Fitting a minibinder to ribosomal protein L18e

The surface our binder covers has a hydrophobic middle, built from strand and loop residues, and a polar rim of serines, asparagines and charged side chains. It belongs to the archaeal 50S ribosomal protein L18e.

Here is the target: MTSANPLLRYASVMLERAAKEQKAPIWGVASRLLSGPTENRVAINLGRLSRIAAQDGALFVPGKVLGFGSIDKKVVVGAFSFSSSAKSKIESAGGTALTVEQFIKKYPKGSGVKLVK

And here is the starting binder, a helical protein of 73 residues: DLIELLKKVVSKDASPEFRKKFKKYSALFEAEYGEKVTEDDVFDFLDDLEDDDDDKEFKKFIKKKKKELKKIL

Predicted complex (target, then binder):
């Protein structure tokens, strides 16, 4: 697939490198999901994210986090993209919204991370 | 029905690409709110869609449809 978005390509490469360097297949799966066709790219709203997340959990979204719904759990979420409302609501609940690079640095092997598909 | 009105307004004049994109996002919205949708929920949803940092044309389209919906409601 040829991506016109250099930020998306950069994120995909970082995930592939992390998968190899850390021997962490989760990042290889995430890279594949992120670099697929736009219609297949992962999207999730906060309401659904809250229902699948554990309190103090860590989740990675290889795509976009939308802000509709509500979240009152403290979570660490990594994603390619957050809407402004999504980031605001995550932080208001005491959680953290991280870029792909920041999330990989925090969880290099992906241990305990729930990958959103 | 607010969800049906939303779908009708946004689908009008949508390109096939925008219709595909909107269909994915509206399915998430319907699953989240079902029978208890308010006007504020609809506009919060549209604000989320407008906040698309890598598709300026989709952003413009959603902004236009948000204005159209405000005139109806």
């Amino acid at each position: 697939m040829t991506s016109a978005n250099p930020l998306l390509r950069y994120a995909s490469v970082m995930l592939e490198r992390a998968a190899k360097e850390q021997k962490a297949p989760i990042w290889g799966v995430a890279s594949r999901l992120l670099s697929g066709p736009t219609e297949n790219r992962v999207a999730i709203n906060l309401g659904r994210l809250s229902r699948i997340a554990a309190q103090d959990g860590a989740l990675f979204v290889p795509g976009k986090v939308l802000g509709f719904g509500s979240i009152d759990k403290k979570v660490v979420v990594g994603a390619f993209s957050f809407s402004s409302s999504a980031k605001s609501k995550i932080e208001s609940a005491g959680g953290t919204a991280l870029t792909v690079e920041q999330f990989i640095k925090k969880y290099p092997k992906g241990s305990g991370v729930k990958l959103v598909k | 029905d607010l969800i049906e009105l939303l779908k009708k307004v946004v689908s009008k004049d949508a390109s096939p690409e925008f219709r595909k994109k909107f269909k994915k996002y509206s399915a998430l919205f319907e699953a989240e709110y079902g029978e208890k949708v308010t006007e504020d929920d609809v506009f919060d949803f549209l604000d989320d869609l407008e906040d698309d940092d890598d598709d300026k044309e989709f952003k413009k389209f959603i902004k236009k449809k948000k204005k159209e919906l405000k005139k109806i409601l």

The target's A43, L66 and F68 form that middle, and the binder meets them with Y25, L28, F29 and Y33 from its second helix and F45 from its third. Around them, binder residues K24, E32, D48 and D51 make hydrogen bonds. All the structures and effects that follow come from a computer model, so they are plausible predictions that no experiment has checked. Each variant is built on the best design so far, the baseline, and compared with it.

We begin with K20N+L28F. The binder's K20 only grazes target E39, while L28 rests against target A43 and F68. The predicted loss is large, and the model cannot place the binder reliably. A rigid aromatic ring may fit poorly where leucine sat, though the two mutations cannot be judged separately.

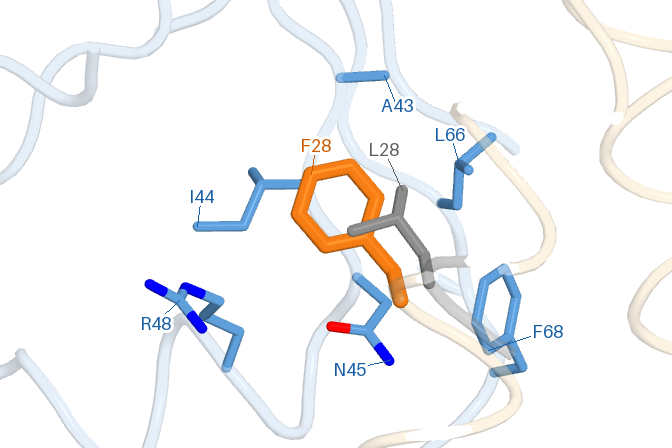
L28F near target A43, I44, L66 and F68, with the old side chain in gray, the new one in orange and target residues in blue. Throughout, dashed lines are the polar contacts of just the one model drawn; only those that persist from model to model count as bonds in the text.

K20N+L28P+E32Q changes the same positions along with the binder's E32, which hydrogen-bonds to target N45, lies against G47, F68 and G69, and forms a salt bridge with R51. This is expected to hurt badly, and no dependable binding mode emerges. Proline tends to disrupt a helix, and glutamine lacks the charge for a salt bridge, so either could contribute.

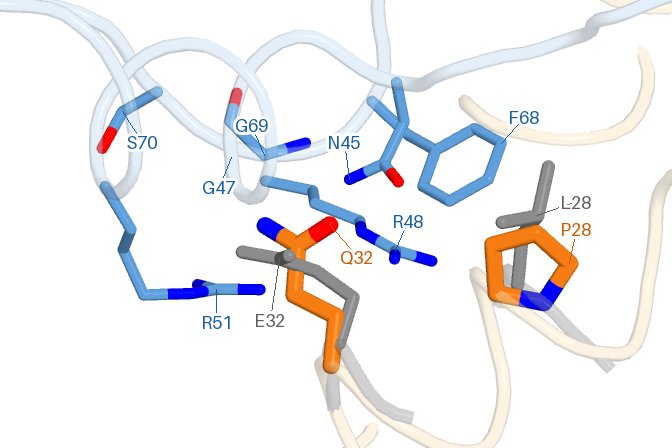
E32Q and L28P, overlaid on the earlier design's pose, near target N45, G47, R51 and F68.

L28I+E32N+D52E revisits the leucine on target A43 and F68 and the glutamate paired with R51, and alters a binder loop residue that brushes target K64. The modelled interaction gets much weaker, leaving the binder's position uncertain. Isoleucine branches close to the backbone, and asparagine is shorter than glutamate and neutral, so both shape and charge may be at fault.

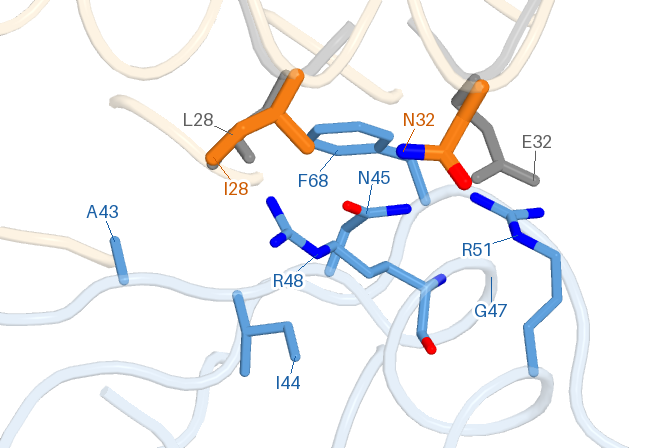
E32N and L28I, overlaid on the earlier design's pose, near target A43, N45, R51 and F68.

Next is D54E, in the loop after the binder's third helix, where the aspartate makes only glancing contact with target N5. This mutation is predicted to stabilize the complex. The glutamate lies against N5, hydrogen-bonds to it and forms a salt bridge with target R41. One extra methylene apparently brings the same charge within reach of a partner. D54E joins the baseline.

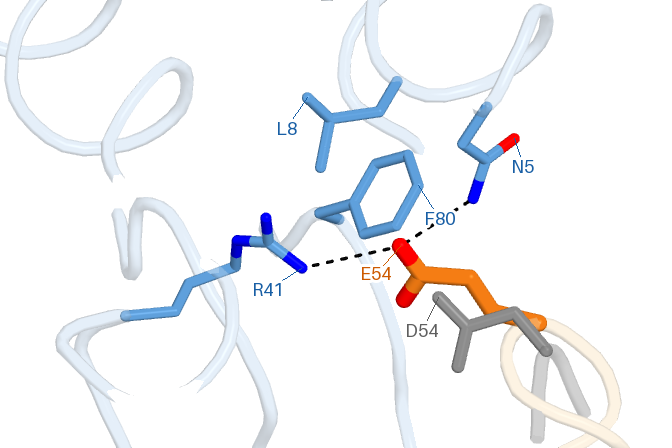
D54E near target N5, L8, R41 and F80.

In L28M+Y33L+D51Y, the binder's L28 starts out against target A43, I44 and F68, and Y33 against F68. D51 sits on target S83 and hydrogen-bonds to S84 and, through its backbone, to K64. The combination is expected to reduce affinity sharply, and it yields no trustworthy pose. Tyrosine is probably a poor substitute for a small carboxylate among serines, but the other mutations may share the blame.

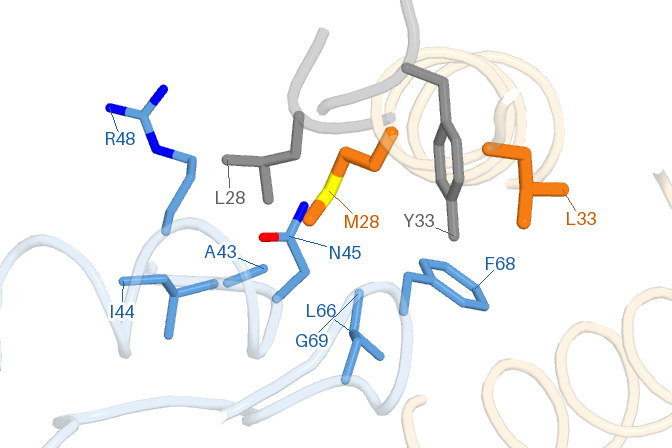
L28M and Y33L near target A43, I44, F68 and G69.

K24R replaces a binder lysine that touches target A43 and hydrogen-bonds to the backbone of T38 and R41. Predicted affinity stays about the same. The arginine bonds to the backbone of target E39, N40 and R41 and leans on N40. It seems to trade one set of backbone contacts for an equivalent one, and the baseline keeps its lysine.

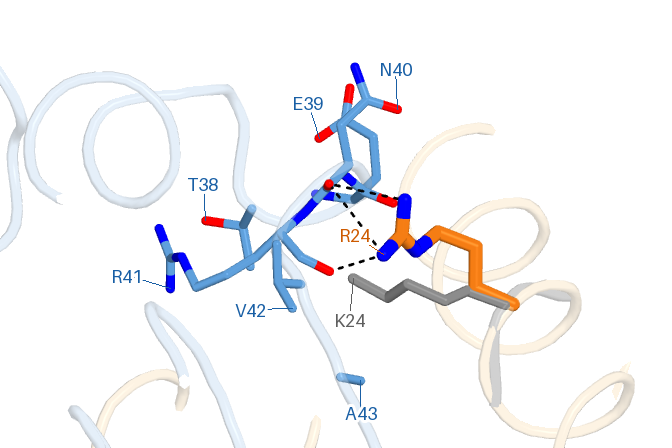
K24R beside the target stretch from T38 to A43.

Y33M, on its own, swaps out the binder tyrosine lying against target F68. The model sees essentially no change. Methionine touches F68 too, which suggests that a long, flexible side chain can stand in for the ring here. Tyrosine stays.

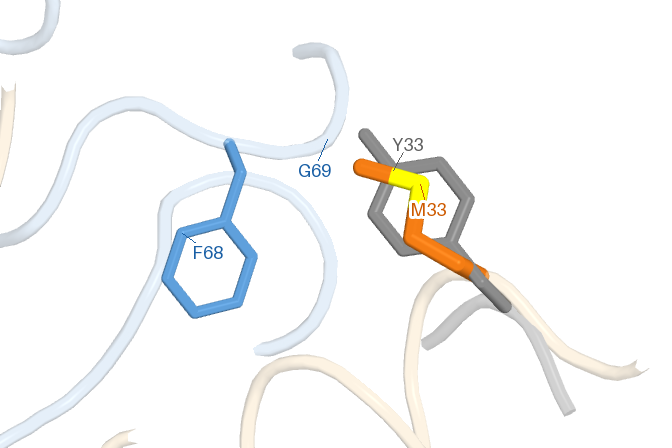
Y33M near target F68 and G69.

Now take Y25I, at a binder tyrosine that covers target A43 and L66. This one is predicted to destabilize the complex. Isoleucine keeps the contact with L66 but not with A43, and the neighboring binder residue K24 loses its hydrogen bond to the backbone of target T38. The smaller side chain probably cannot span the patch, so the ring is retained.

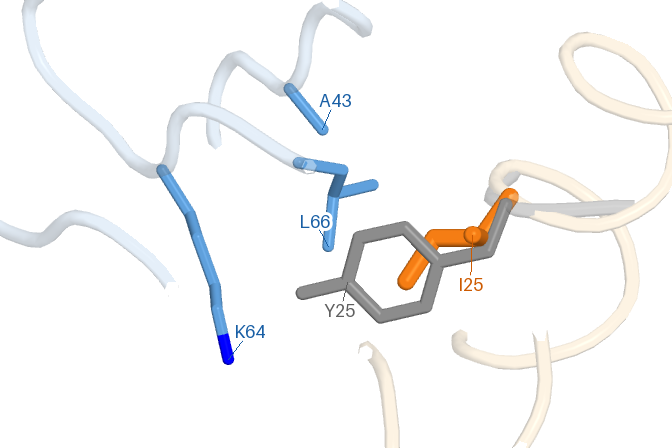
Y25I near target A43, K64 and L66.

E17N+Y33V pairs a binder glutamate that has no lasting target contact with the tyrosine on target F68. The result is a predicted loss. N17 stays clear of the target and V33 still touches F68, but the binder's L28 no longer does. Valine is short and less suited to a helix than methionine, which could explain why they differ, although E17N may also matter.

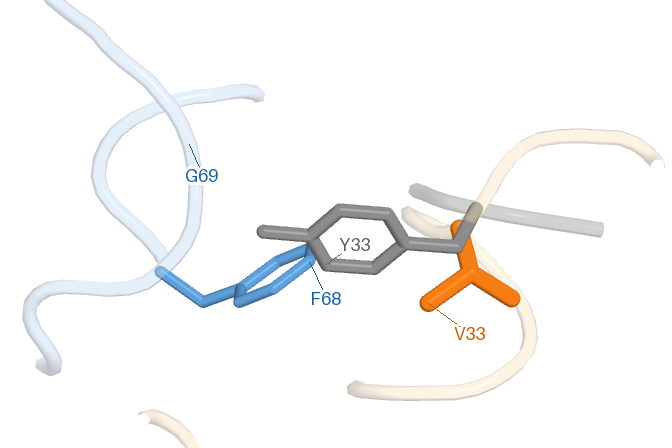
Y33V near target F68 and G69.

D51W+E54Q alters two acids in the binder's loop: D51, which meets target K64, S83 and S84, and E54, which meets N5 and R41. The modelled interaction weakens severely, and the binder finds no well-defined position. Tryptophan brings bulk to a small polar site, while glutamine cannot keep the salt bridge. Either or both could be responsible.

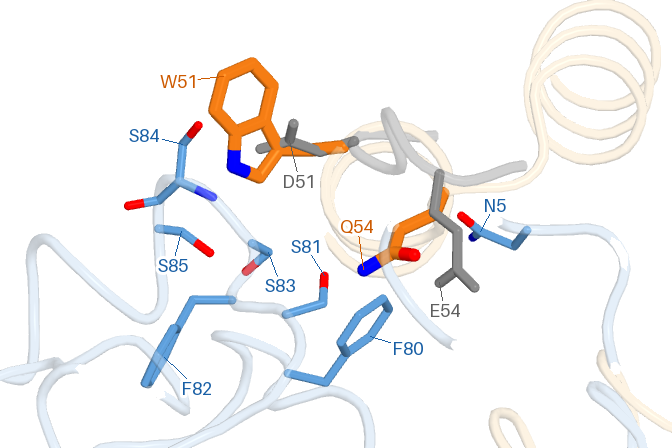
D51W and E54Q, overlaid on the earlier design's pose, near target N5, F80, S83 and S84.

Then comes F29Y+D48T+D52R. The binder's F29 contacts target F68, and D52 brushes K64. D48 lies along target L66, G67 and S83, hydrogen-bonding to the backbone of G67 and F68 and to S83 and S85. A large loss is predicted, with no reliable structure for the complex. Threonine is unlikely to reproduce that network, but the added hydroxyl at 29 and the reversed charge at 52 are also suspects.

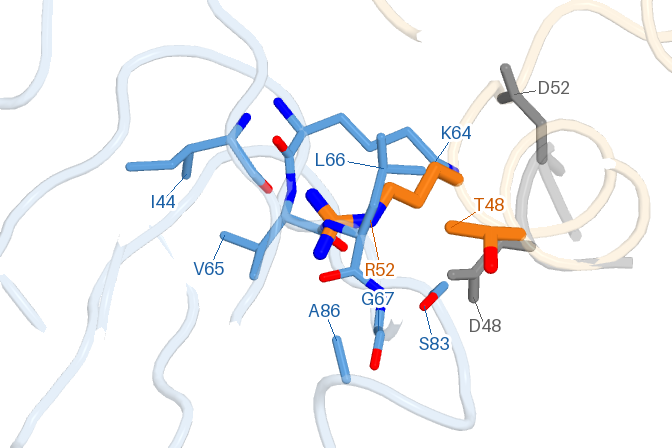
D48T and D52R, overlaid on the earlier design's pose, near target K64, L66, G67 and S83.

D44E+I62M changes residues in the binder's third and fourth helices, neither in steady contact with the target. Together they are expected to enhance affinity. E44 now lies against target F68 and forms a salt bridge with K89, while M62 remains away from the interface. The glutamate's longer reach is the likely explanation, though it is never tested alone. Both mutations enter the baseline.

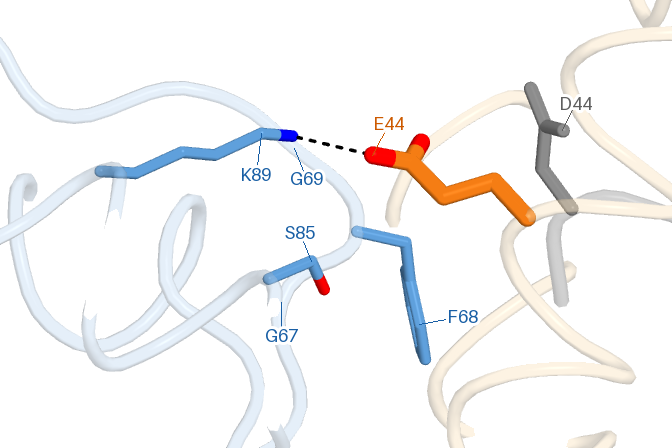
D44E near target F68, S85 and K89.

With E54P we return to the binder's loop glutamate, which at this stage touches target N5 and F80 and pairs with R41. The mutation is predicted to destabilize the complex greatly, and the pose becomes uncertain. Proline removes the charge and also constrains the backbone. Since the starting aspartate docks without that salt bridge, a distorted loop may be part of the cost.

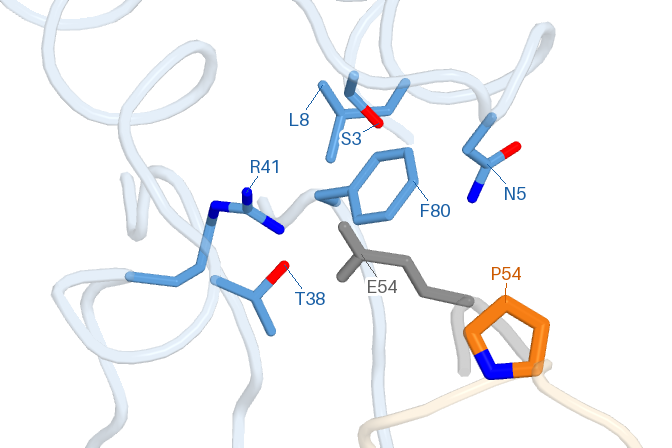
E54P, overlaid on the earlier design's pose, near target N5, R41 and F80.

In S11L+F29L+L46M, only the binder's F29 has a steady target contact to begin with, against F68. The modelled interaction gets stronger. L29 still touches F68, and L11 and M46 stay off the target. Elsewhere, binder residues L28 and Y33 lose contact with F68, while L28 gains target I44 and binder L49 gains target L66. The helices may be settling differently over the hydrophobic patch, but no single mutation can take the credit. All three are carried forward.

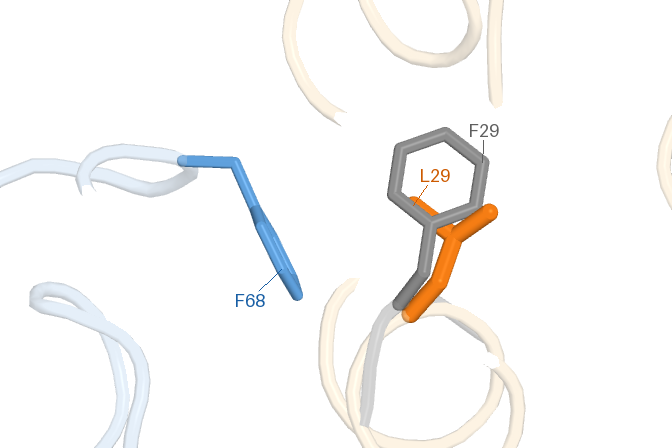
F29L beside target F68.

L28T+L29M changes adjacent binder leucines, the first on target A43 and I44 and the second on F68. It is expected to hurt a great deal, and the model offers no firm placement. Threonine puts a short, polar side chain on a nonpolar surface, a plausible cause, although methionine's part is unknown.

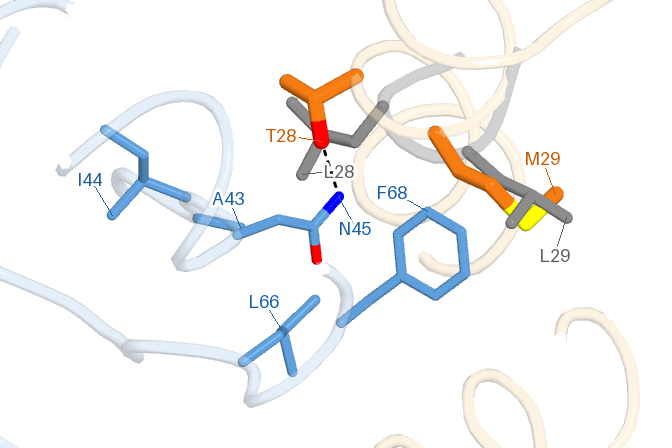
L28T and L29M, overlaid on the earlier design's pose, near target A43, I44 and F68.

D55N neutralizes a binder loop aspartate with no persistent target contact. Predicted binding is essentially unchanged. The asparagine makes no steady contact either, so this charge appears to matter little, and the baseline stands.

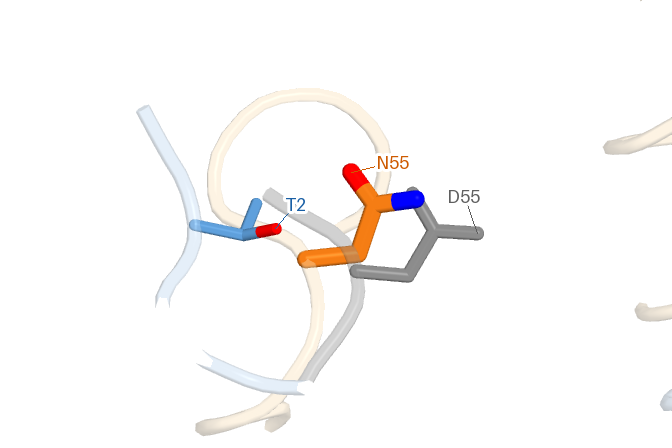
D55N with target T2.

The best design overall is therefore S11L+F29L+D44E+L46M+D54E+I62M. Its interface is modelled with confidence, and it is predicted to bind far better than the starting design.

Its sequence is: DLIELLKKVVLKDASPEFRKKFKKYSALLEAEYGEKVTEDDVFEFMDDLEDDDEDKEFKKFMKKKKKELKKIL

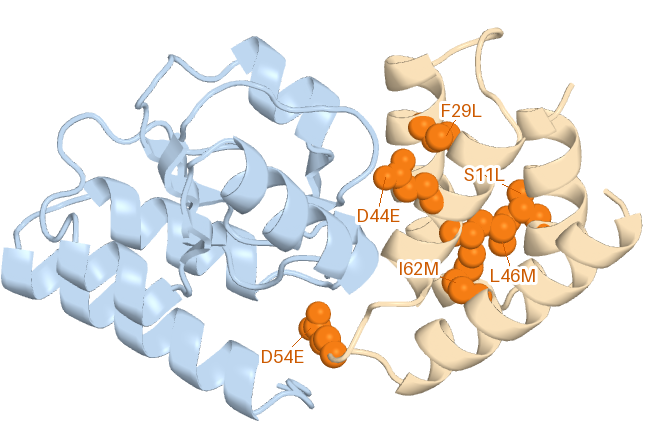
The final complex, with the target in pale blue, the binder in pale orange and the side chains that differ from the start as orange spheres.

So what does this target want? In the middle, the predictions favor nonpolar cover for target A43, I44, L66 and F68, supplied by the binder's Y25, L28, L29, F45 and L49. Position 25 prefers tyrosine to isoleucine. Leucine is the safe choice at 28, where every replacement comes with a large predicted loss, though always alongside other mutations. Position 33 accepts tyrosine or methionine, and 24 accepts lysine or arginine for bonding to the target's backbone.

Around the rim, the predictions favor well-placed acids on the binder. D48 and D51 hydrogen-bond to the target's backbone and serines, while E32, E44 and E54 reach target R51, K89 and R41, respectively. The model argues against proline at 54 and, less directly, against neutralizing E32, D48 or E54 or putting a bulky aromatic at 51. Its preferred binder keeps the hydrophobic patch covered and has glutamates long enough to reach the positive charges around it.